The target was the bacterial large ribosomal subunit protein bL12: MATDAPVREFSQKVKELGDAIVSLPLKEVKELNDYLEIVHGIKPAAGAVMVAGGPMAGGGAGGEAAAQQEKTEFDVILENFGANKLKVITAVRTLIPGISLADAKKLVEGAPSKIKEGVSKEEAQKAKEALEKEGATVSIK

The starting design was an 86-residue minibinder: SRRRAMRRELERFREVYGADLPDELVEELVEAVDNEPLRNTAAEMQAEDMREEALARGASPEEAGRAYARTLLQMRAMFRRALQQQ

In silico complex, binder last:
Amino acid sequence: MATDAPVREFSQKVKELGDAIVSLPLKEVKELNDYLEIVHGIKPAAGAVMVAGGPMAGGGAGGEAAAQQEKTEFDVILENFGANKLKVITAVRTLIPGISLADAKKLVEGAPSKIKEGVSKEEAQKAKEALEKEGATVSIK
Amino acid sequence: SRRRAMRRELERFREVYGADLPDELVEELVEAVDNEPLRNTAAEMQAEDMREEALARGASPEEAGRAYARTLLQMRAMFRRALQQQ
């Protein structure tokens, strides 16, 4: 009896799939992740970063959520346009597709103003970085 | 270079068409020659400035609208010429 600690059993099918997955090139890992998400609605668990091909894969069995509930909607506030209004207006028009020149100009000249509302943290951070690259002062709230 | 071509076209535009392009705008367009959104915004802002100036001089809304359209087309043509450099 060679079982002083039961290792989790895996069916032959699971073992074959697991071995195949670890042998995939990075390109195919990314494609598999996209397929699972698009076709089956399955997102990788937090820390399951197969596309990085790194040790983060060891955390891939973790549950989706940290138990911690974080704010999921953010507002991007242009505090001032800084030294170059043209560049900031241009960035706003890129960040808000379809906005008229008149409206973009109003937002920039009327700082502090809300550029984006109710967006993800990543989207808010990208917008902030794009505006700060042009010399603006931006906050996320 | 495309930056030199852009500078030549902007200087020609100012001289030939009597356009009041601020030196600061010229330098930004030359510096950011590959930035299409910036060029589009600058052209629209300049065209709006020309429309407003026409209205301030007493032009009709129709004449001011033509000033807008002419300025926009001229600037787009100028950008196209400058960007066709190797």
């Amino acid at each position: 009896m060679a079982t002083d600690a039961p290792v989790r059993e895996f069916s032959q099918k699971v073992k074959e799939l697991g071995d195949a997955i670890v042998s995939l090139p990075l390109k195919e890992v990314k494609e598999l992740n996209d397929y699972l998400e698009i076709v089956h609605g399955i997102k990788p668990a937090a820390g399951a970063v197969m596309v990085a091909g790194g040790p983060m894969a060891g955390g891939g069995a973790g549950g989706e959520a940290a138990a911690q509930q974080e704010k999921t909607e953010f507002d991007v506030i242009l505090e001032n346009f800084g030294a170059n209004k043209l560049k900031v207006i241009t960035a706003v028009r890129t960040l808000i597709p379809g906005i008229s020149l008149a409206d973009a100009k109003k937002l920039v000249e009327g700082a502090p103003s809300k550029i984006k509302e109710g967006v993800s943290k990543e989207e808010a951070q990208k917008a902030k970085e794009a505006l700060e690259k042009e010399g603006a002062t931006v906050s996320i709230k | 270079s495309r930056r030199r071509a852009m500078r030549r076209e902007l200087e020609r535009f100012r001289e030939v068409y009597g356009a009041d392009l601020p030196d600061e705008l010229v330098e930004e367009l030359v510096e950011a020659v590959d930035n299409e959104p910036l060029r589009n915004t600058a052209a629209e802002m300049q065209a709006e400035d020309m429309r407003e100036e026409a209205l301030a001089r007493g032009a009709s809304p129709e004449e001011a609208g033509r000033a807008y359209a002419r300025t926009l087309l001229q600037m787009r043509a100028m950008f196209r010429r400058a960007l066709q450099q190797q």

The site comprised a loop bearing target N84 and a helical surface on which hydrophobic L86, I89 and L101 lay among polar and basic residues. From binder helix 2, E28 hydrogen-bonded to target N84. On binder helix 3, L38, T41 and A42 gathered around target L86, E44 paired with target R93, and M45 rested on target I89 and L101. Nothing was measured, and all structures and effects on binding were computed. Each candidate was made from, and compared with, the best design so far, termed the reference. All mutations were in the binder.

The first candidate was E28N+T41V. E28 supplied the hydrogen bond to target N84, while T41 touched target L86 and hydrogen-bonded to T90 and R93. The pair was inferior by the score and was discarded. No reliable placement on the target emerged. Valine lacks the threonine hydroxyl, which may have mattered in this background, but neither mutation could be blamed individually.

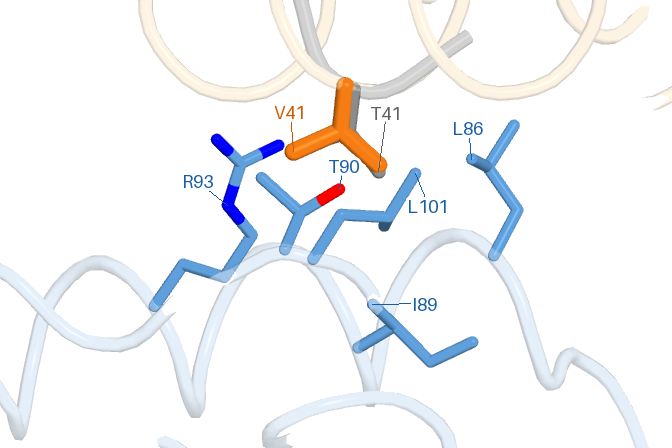
T41V near target L86, T90 and R93, with the old side chain in gray, the new one in orange and target residues in blue. Only one of the repeated predictions is pictured each time, with dashes for its possible hydrogen bonds; the text follows the consensus of the predictions, so the two can differ.

M45Y+E48V altered helix 3, where M45 lay against target I89 and L101 and E48 had no lasting contact. This candidate was expected to be a stronger binder and became the reference. Y45 hydrogen-bonded to target K85 and E109 and packed against both, as well as L86, I89 and K105, while V48 met target A102 and K105. Binder E28 exchanged its hydrogen bond to target N84 for one to the K85 backbone, and binder T41 lost its links to target L86 and R93. Broader packing with a polar anchor probably outweighed these losses.

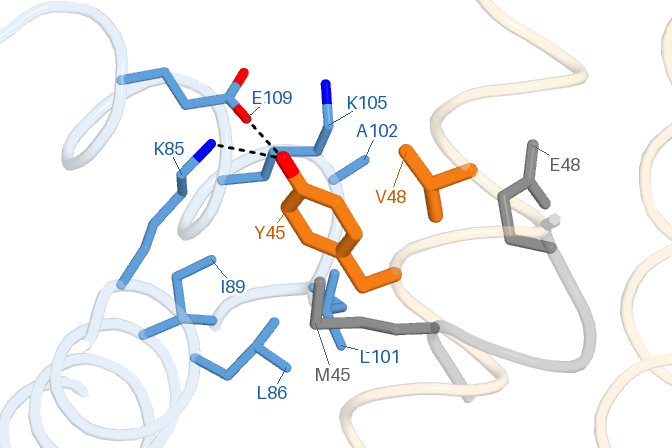
M45Y+E48V among target K85, L86, I89, A102, K105 and E109.

In E44K+E52F, two helix 3 glutamates were replaced. E44 had formed a salt bridge with target R93 and touched L101, and E52 had paired with target K105. The result was far inferior by the score, with no dependable model of the complex. A lysine facing arginine invites repulsion, and phenylalanine cannot form a salt bridge, so lost charge complementarity was a likely cause.

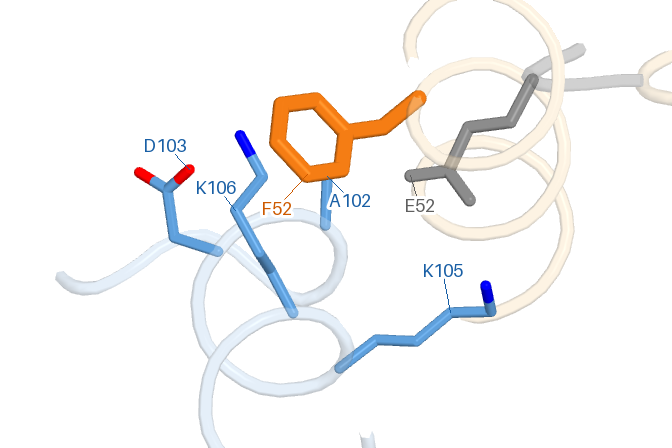
E52F beside target A102, D103, K105 and K106.

E44L+R51E changed the partner of target R93 together with binder R51, which only grazed target A102. A much weaker binder was expected, and its position on the target was uncertain. Leucine could in principle have kept the contact with target L101 but not the salt bridge, and an acid two turns along the helix apparently offered no substitute.

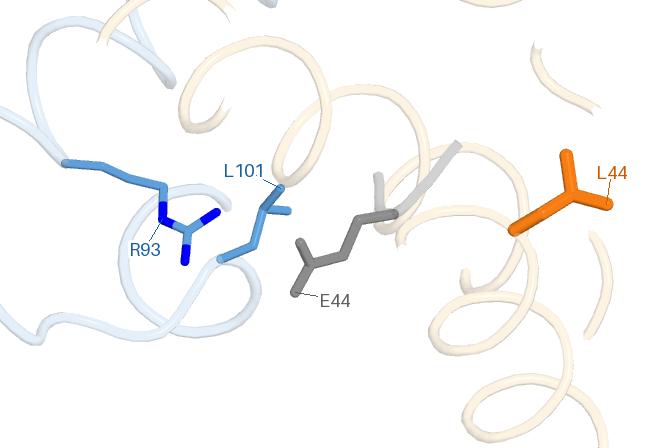
E44L with target R93 and L101.

The next candidate combined E28S+E44D+D49L. E28 lay along target N84, K85 and L86, hydrogen-bonding to the backbone of the latter two, while E44 and D49 formed salt bridges with target R93 and K105, respectively. By the score it was far inferior, and no convincing complex was obtained. Serine and aspartate may have been too short to reach the old partners, and leucine removed a charge, but these effects could not be separated.

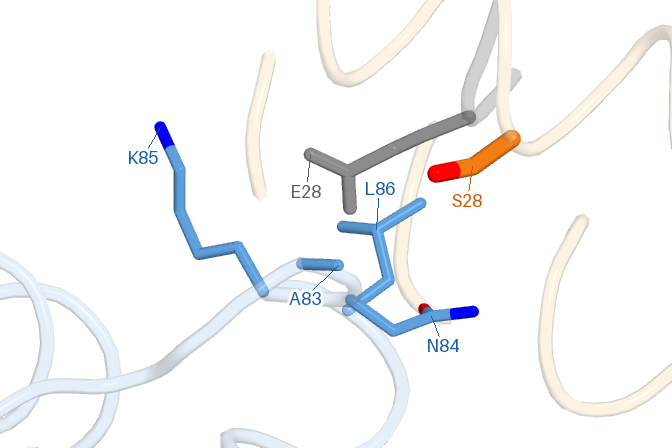
E28S alongside target A83, N84, K85 and L86.

A42G removed a helix 3 methyl group that just brushed target L86. The candidate was expected to be a far weaker binder and could not be placed with confidence. So light a contact hardly explained the loss, although the flexibility of glycine may have destabilized the helix carrying most of the interface.

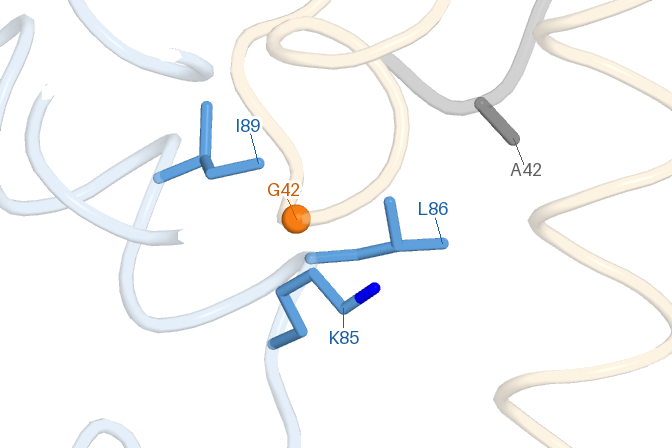
A42G near target K85, L86 and I89.

E28D+Y45F shortened the side chain bonded to the backbone of target K85 and L86 and removed the hydroxyl directed at target K85 and E109. It proved far inferior by the score, leaving the binding geometry unresolved. Since the charge and the aromatic ring were both retained, the result suggested that reach at position 28, hydrogen bonding at position 45, or both were important.

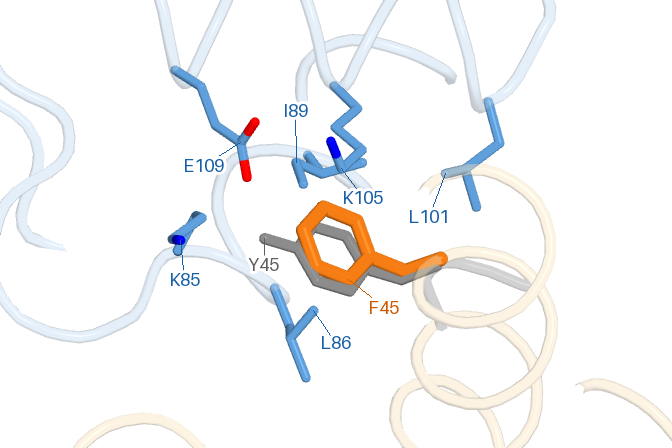
Y45F among target K85, L86, I89, K105 and E109.

E28N+L38V+T41V spanned both contact helices. In the reference, E28 held the backbone of target K85 and L86, L38 lay on target L86 and K87, and T41 hydrogen-bonded to target T90. The combination was superior by the score and was carried forward. N28 hydrogen-bonded to the backbone of target A83 and K85, and through its own backbone to N84. V38 covered target L86, K87 and T90, V41 met target I89 and T90, and binder E31 gained a hydrogen bond to target N84. Two of these mutations had made up the first candidate, so their value apparently depended on L38V, the earlier M45Y+E48V, or both.

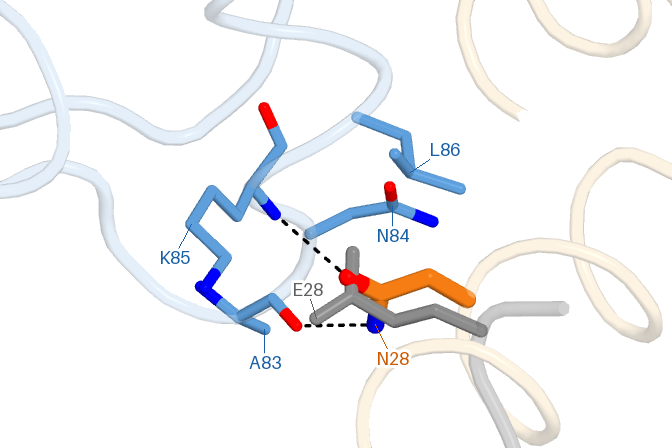
E28N beside target A83, N84, K85 and L86.

A42I enlarged the alanine that now sat against target L86. The expectation was a much weaker binder, and no trustworthy arrangement was found. A branched side chain probably crowded this close approach. Together with A42G, the result suggested that alanine offered a suitable balance of small size and helix stability.

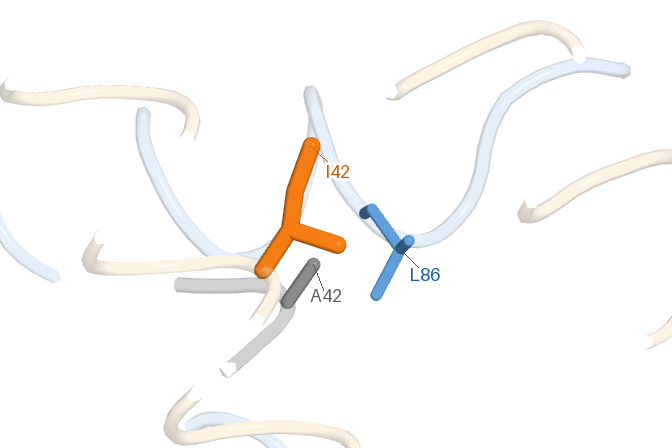
A42I facing target L86.

N28V replaced the asparagine bonded to target A83, N84 and K85 with a nonpolar residue of similar size. This mutation was far inferior by the score and gave no credible bound structure. The valine side chain cannot form hydrogen bonds, so it would presumably have left the target's backbone groups without a partner.

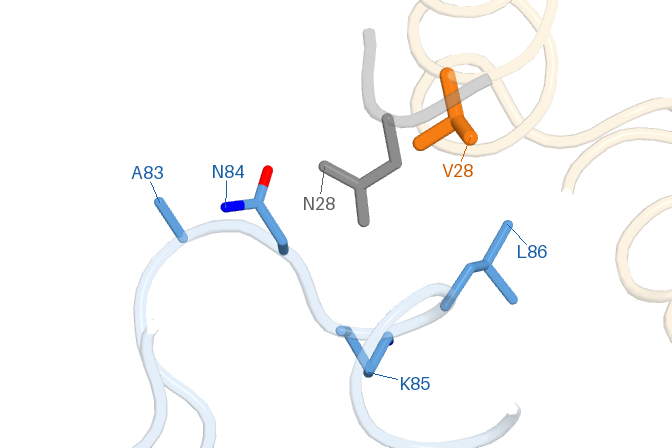
N28V with target A83, N84, K85 and L86.

On helix 2, L25F exchanged a leucine touching target L86 for an aromatic residue. The candidate was expected to be a stronger binder and was adopted as the reference. F25 touched the same residue, so no new partner accounted for the gain. The larger ring may simply have covered target L86 more completely.

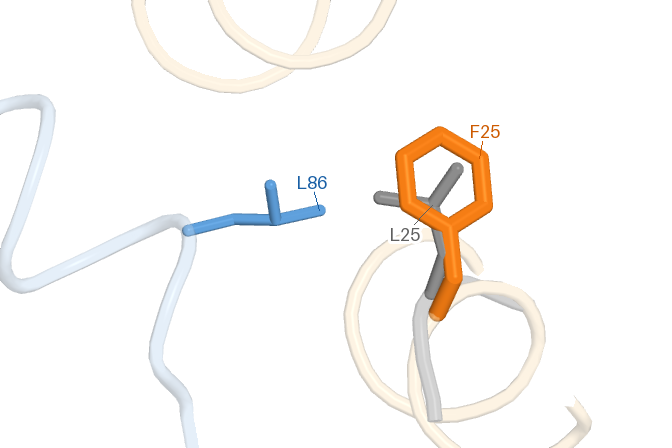
L25F next to target L86.

E44A truncated the glutamate that paired with target R93 and leaned on L101. By the score, the candidate was far inferior, and its placement was unreliable. Unlike the earlier changes at position 44, this one stood alone, supporting the inference that a long acidic side chain was needed to reach the arginine while lying against the leucine.

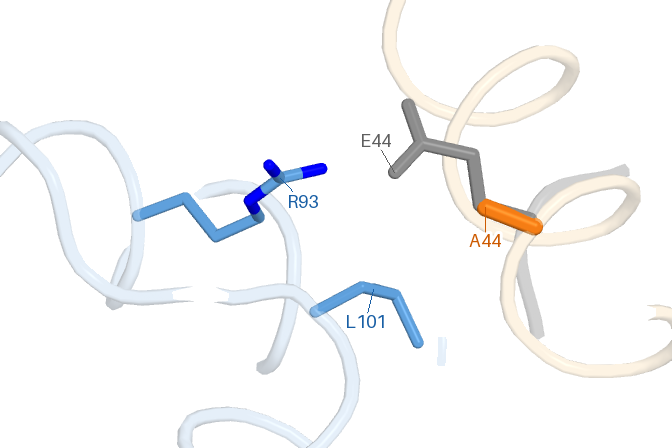
E44A opposite target R93 and L101.

F25Y+D49Y introduced two tyrosines, one where F25 covered target L86 and one where D49 formed a salt bridge with target K105. A far weaker binder was expected, with no well-defined complex. Burial of a hydroxyl at a hydrophobic contact and loss of the ion pair were both plausible explanations.

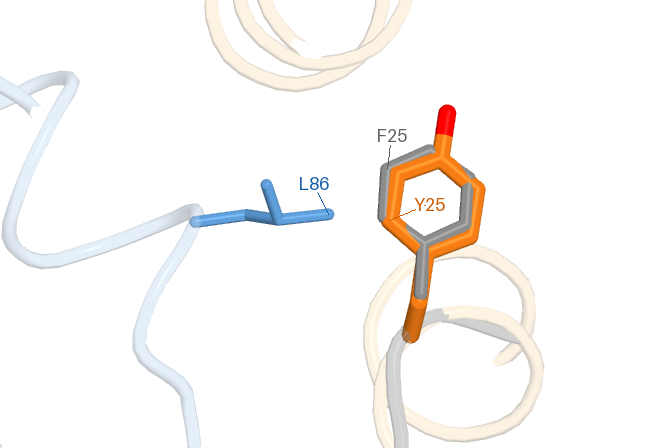
F25Y beside target L86.

A42I+Y45S+V48Y redistributed bulk along helix 3. A42 had touched target L86, Y45 had spanned the target surface from K85 to E109, and V48 had rested on target L101 and A102. The candidate was far inferior by the score and could not be positioned reliably. A42I had already been damaging alone, so any further cost of losing the ring at position 45 or adding one at 48 remained unknown.

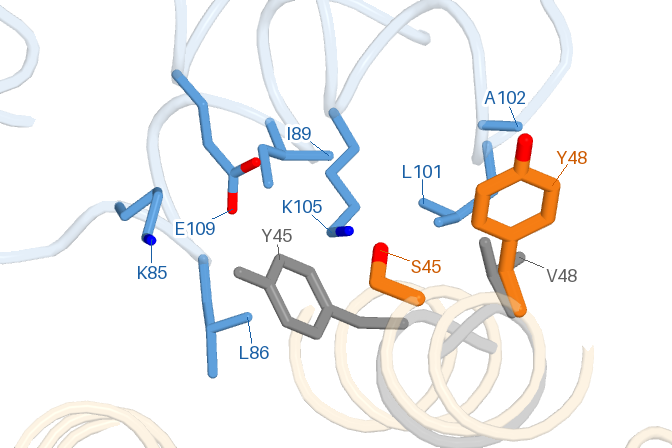
Y45S+V48Y among target K85, I89, L101, A102, K105 and E109.

V38L restored the starting residue where valine contacted target L86, K87 and T90. The reversion was expected to give a much weaker binder. L38 kept target L86 and K87 but not T90. Binder N28 lost its hydrogen bonds to target N84 and K85, and binder A42 parted from target L86, although binder D49 gained packing against target K105. The longer leucine probably shifted the fit around N28, which would also agree with the first candidate, where N28 and V41 accompanied L38.

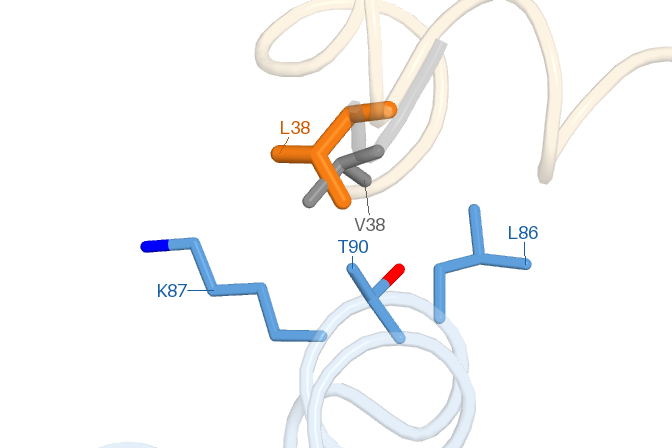
V38L with target L86, K87 and T90.

N28Q+E31T modified the polar face of helix 2. N28 was bonded to target A83, N84 and K85, while E31 hydrogen-bonded to target N84 and formed a salt bridge with K87. The pair was far inferior by the score. Q28 bonded to the backbone of target K85 and L86, as the similarly long glutamate once had, and T31 scarcely reached target N84. Binder V41 and A42 lost contact with target L101 and L86, respectively, suggesting that the disturbance had spread to helix 3.

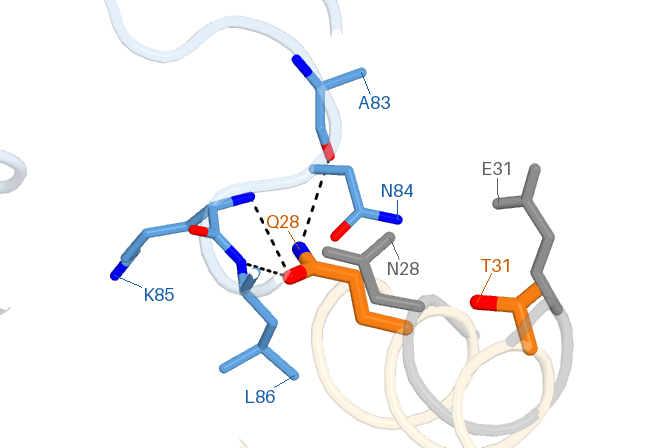
N28Q+E31T alongside target A83, N84, K85 and L86.

E24Y+E31D+E52D changed three glutamates. E24 made marginal contact with target F81, E31 engaged target N84 and K87, and E52 paired with target K105. This candidate was expected to be a weaker binder. Y24 packed against and hydrogen-bonded to target K85, but D31 kept only the salt bridge to K87, and D52 had no stable partner. Binder N28 traded its bond to target N84 for one to the L86 backbone, while binder V38 and A42 withdrew from target L86. The shorter acids and looser packing probably cost more than the tyrosine added.

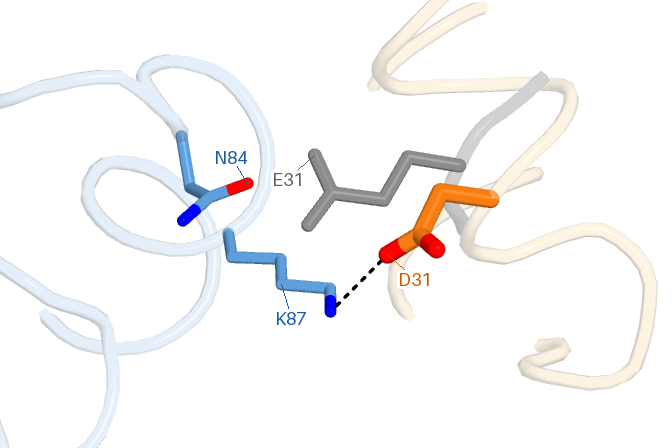
E31D near target N84 and K87.

N28Y+P37T replaced the asparagine bonded to target A83, N84 and K85, along with a helix 3 proline that skimmed target T90. It was far inferior by the score, and no secure binding mode was found. Tyrosine was probably too large to reproduce the asparagine's hydrogen bonds, although a contribution from P37T could not be excluded.

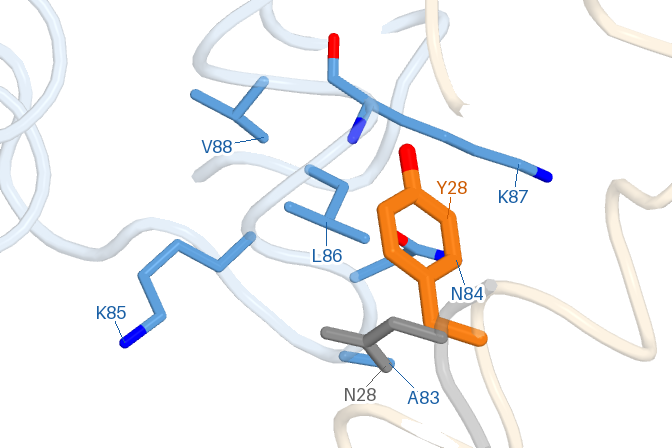
N28Y beside target A83, N84, K85, L86 and K87.

The best design overall carried L25F+E28N+L38V+T41V+M45Y+E48V. It was far superior to the starting design by the score, and its interface was predicted with confidence. Its sequence was: SRRRAMRRELERFREVYGADLPDEFVENLVEAVDNEPVRNVAAEYQAVDMREEALARGASPEEAGRAYARTLLQMRAMFRRALQQQ

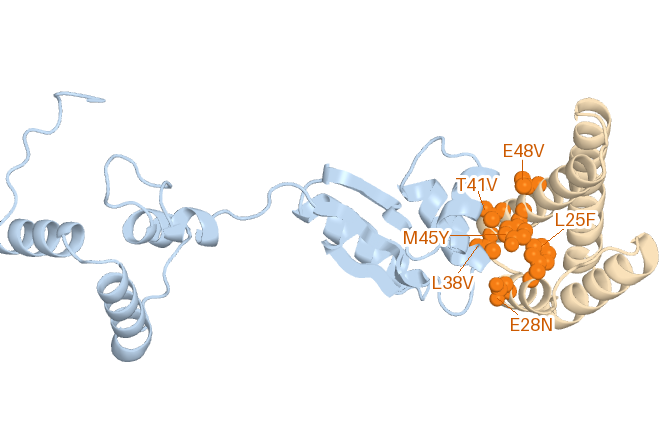
The whole final complex, with the target in pale blue, the binder in pale orange and side chains that differ from the start as orange spheres.

Taken together, the predictions favored a closely fitted hydrophobic center, with binder F25, V38 and A42 around target L86, and binder V41 and V48 extending the cover over target I89, T90, L101 and A102. Tyrosine at binder position 45 combined broad packing with hydrogen bonds to target K85 and E109, although its contribution was never isolated. Around this center, the predictions favored a short amide at position 28 for the backbone of target A83 and K85, and acids facing the target's basic residues: binder E31 for K87, E44 for R93, and D49 and E52 for K105. Of these acids, only E44 was tested alone. The changes to avoid, on the same computed evidence, were removing or shortening those acids, placing glycine or a bulky residue at position 42, using a nonpolar or oversized residue at 28, and lengthening the valine at 38 once N28 and V41 were in place.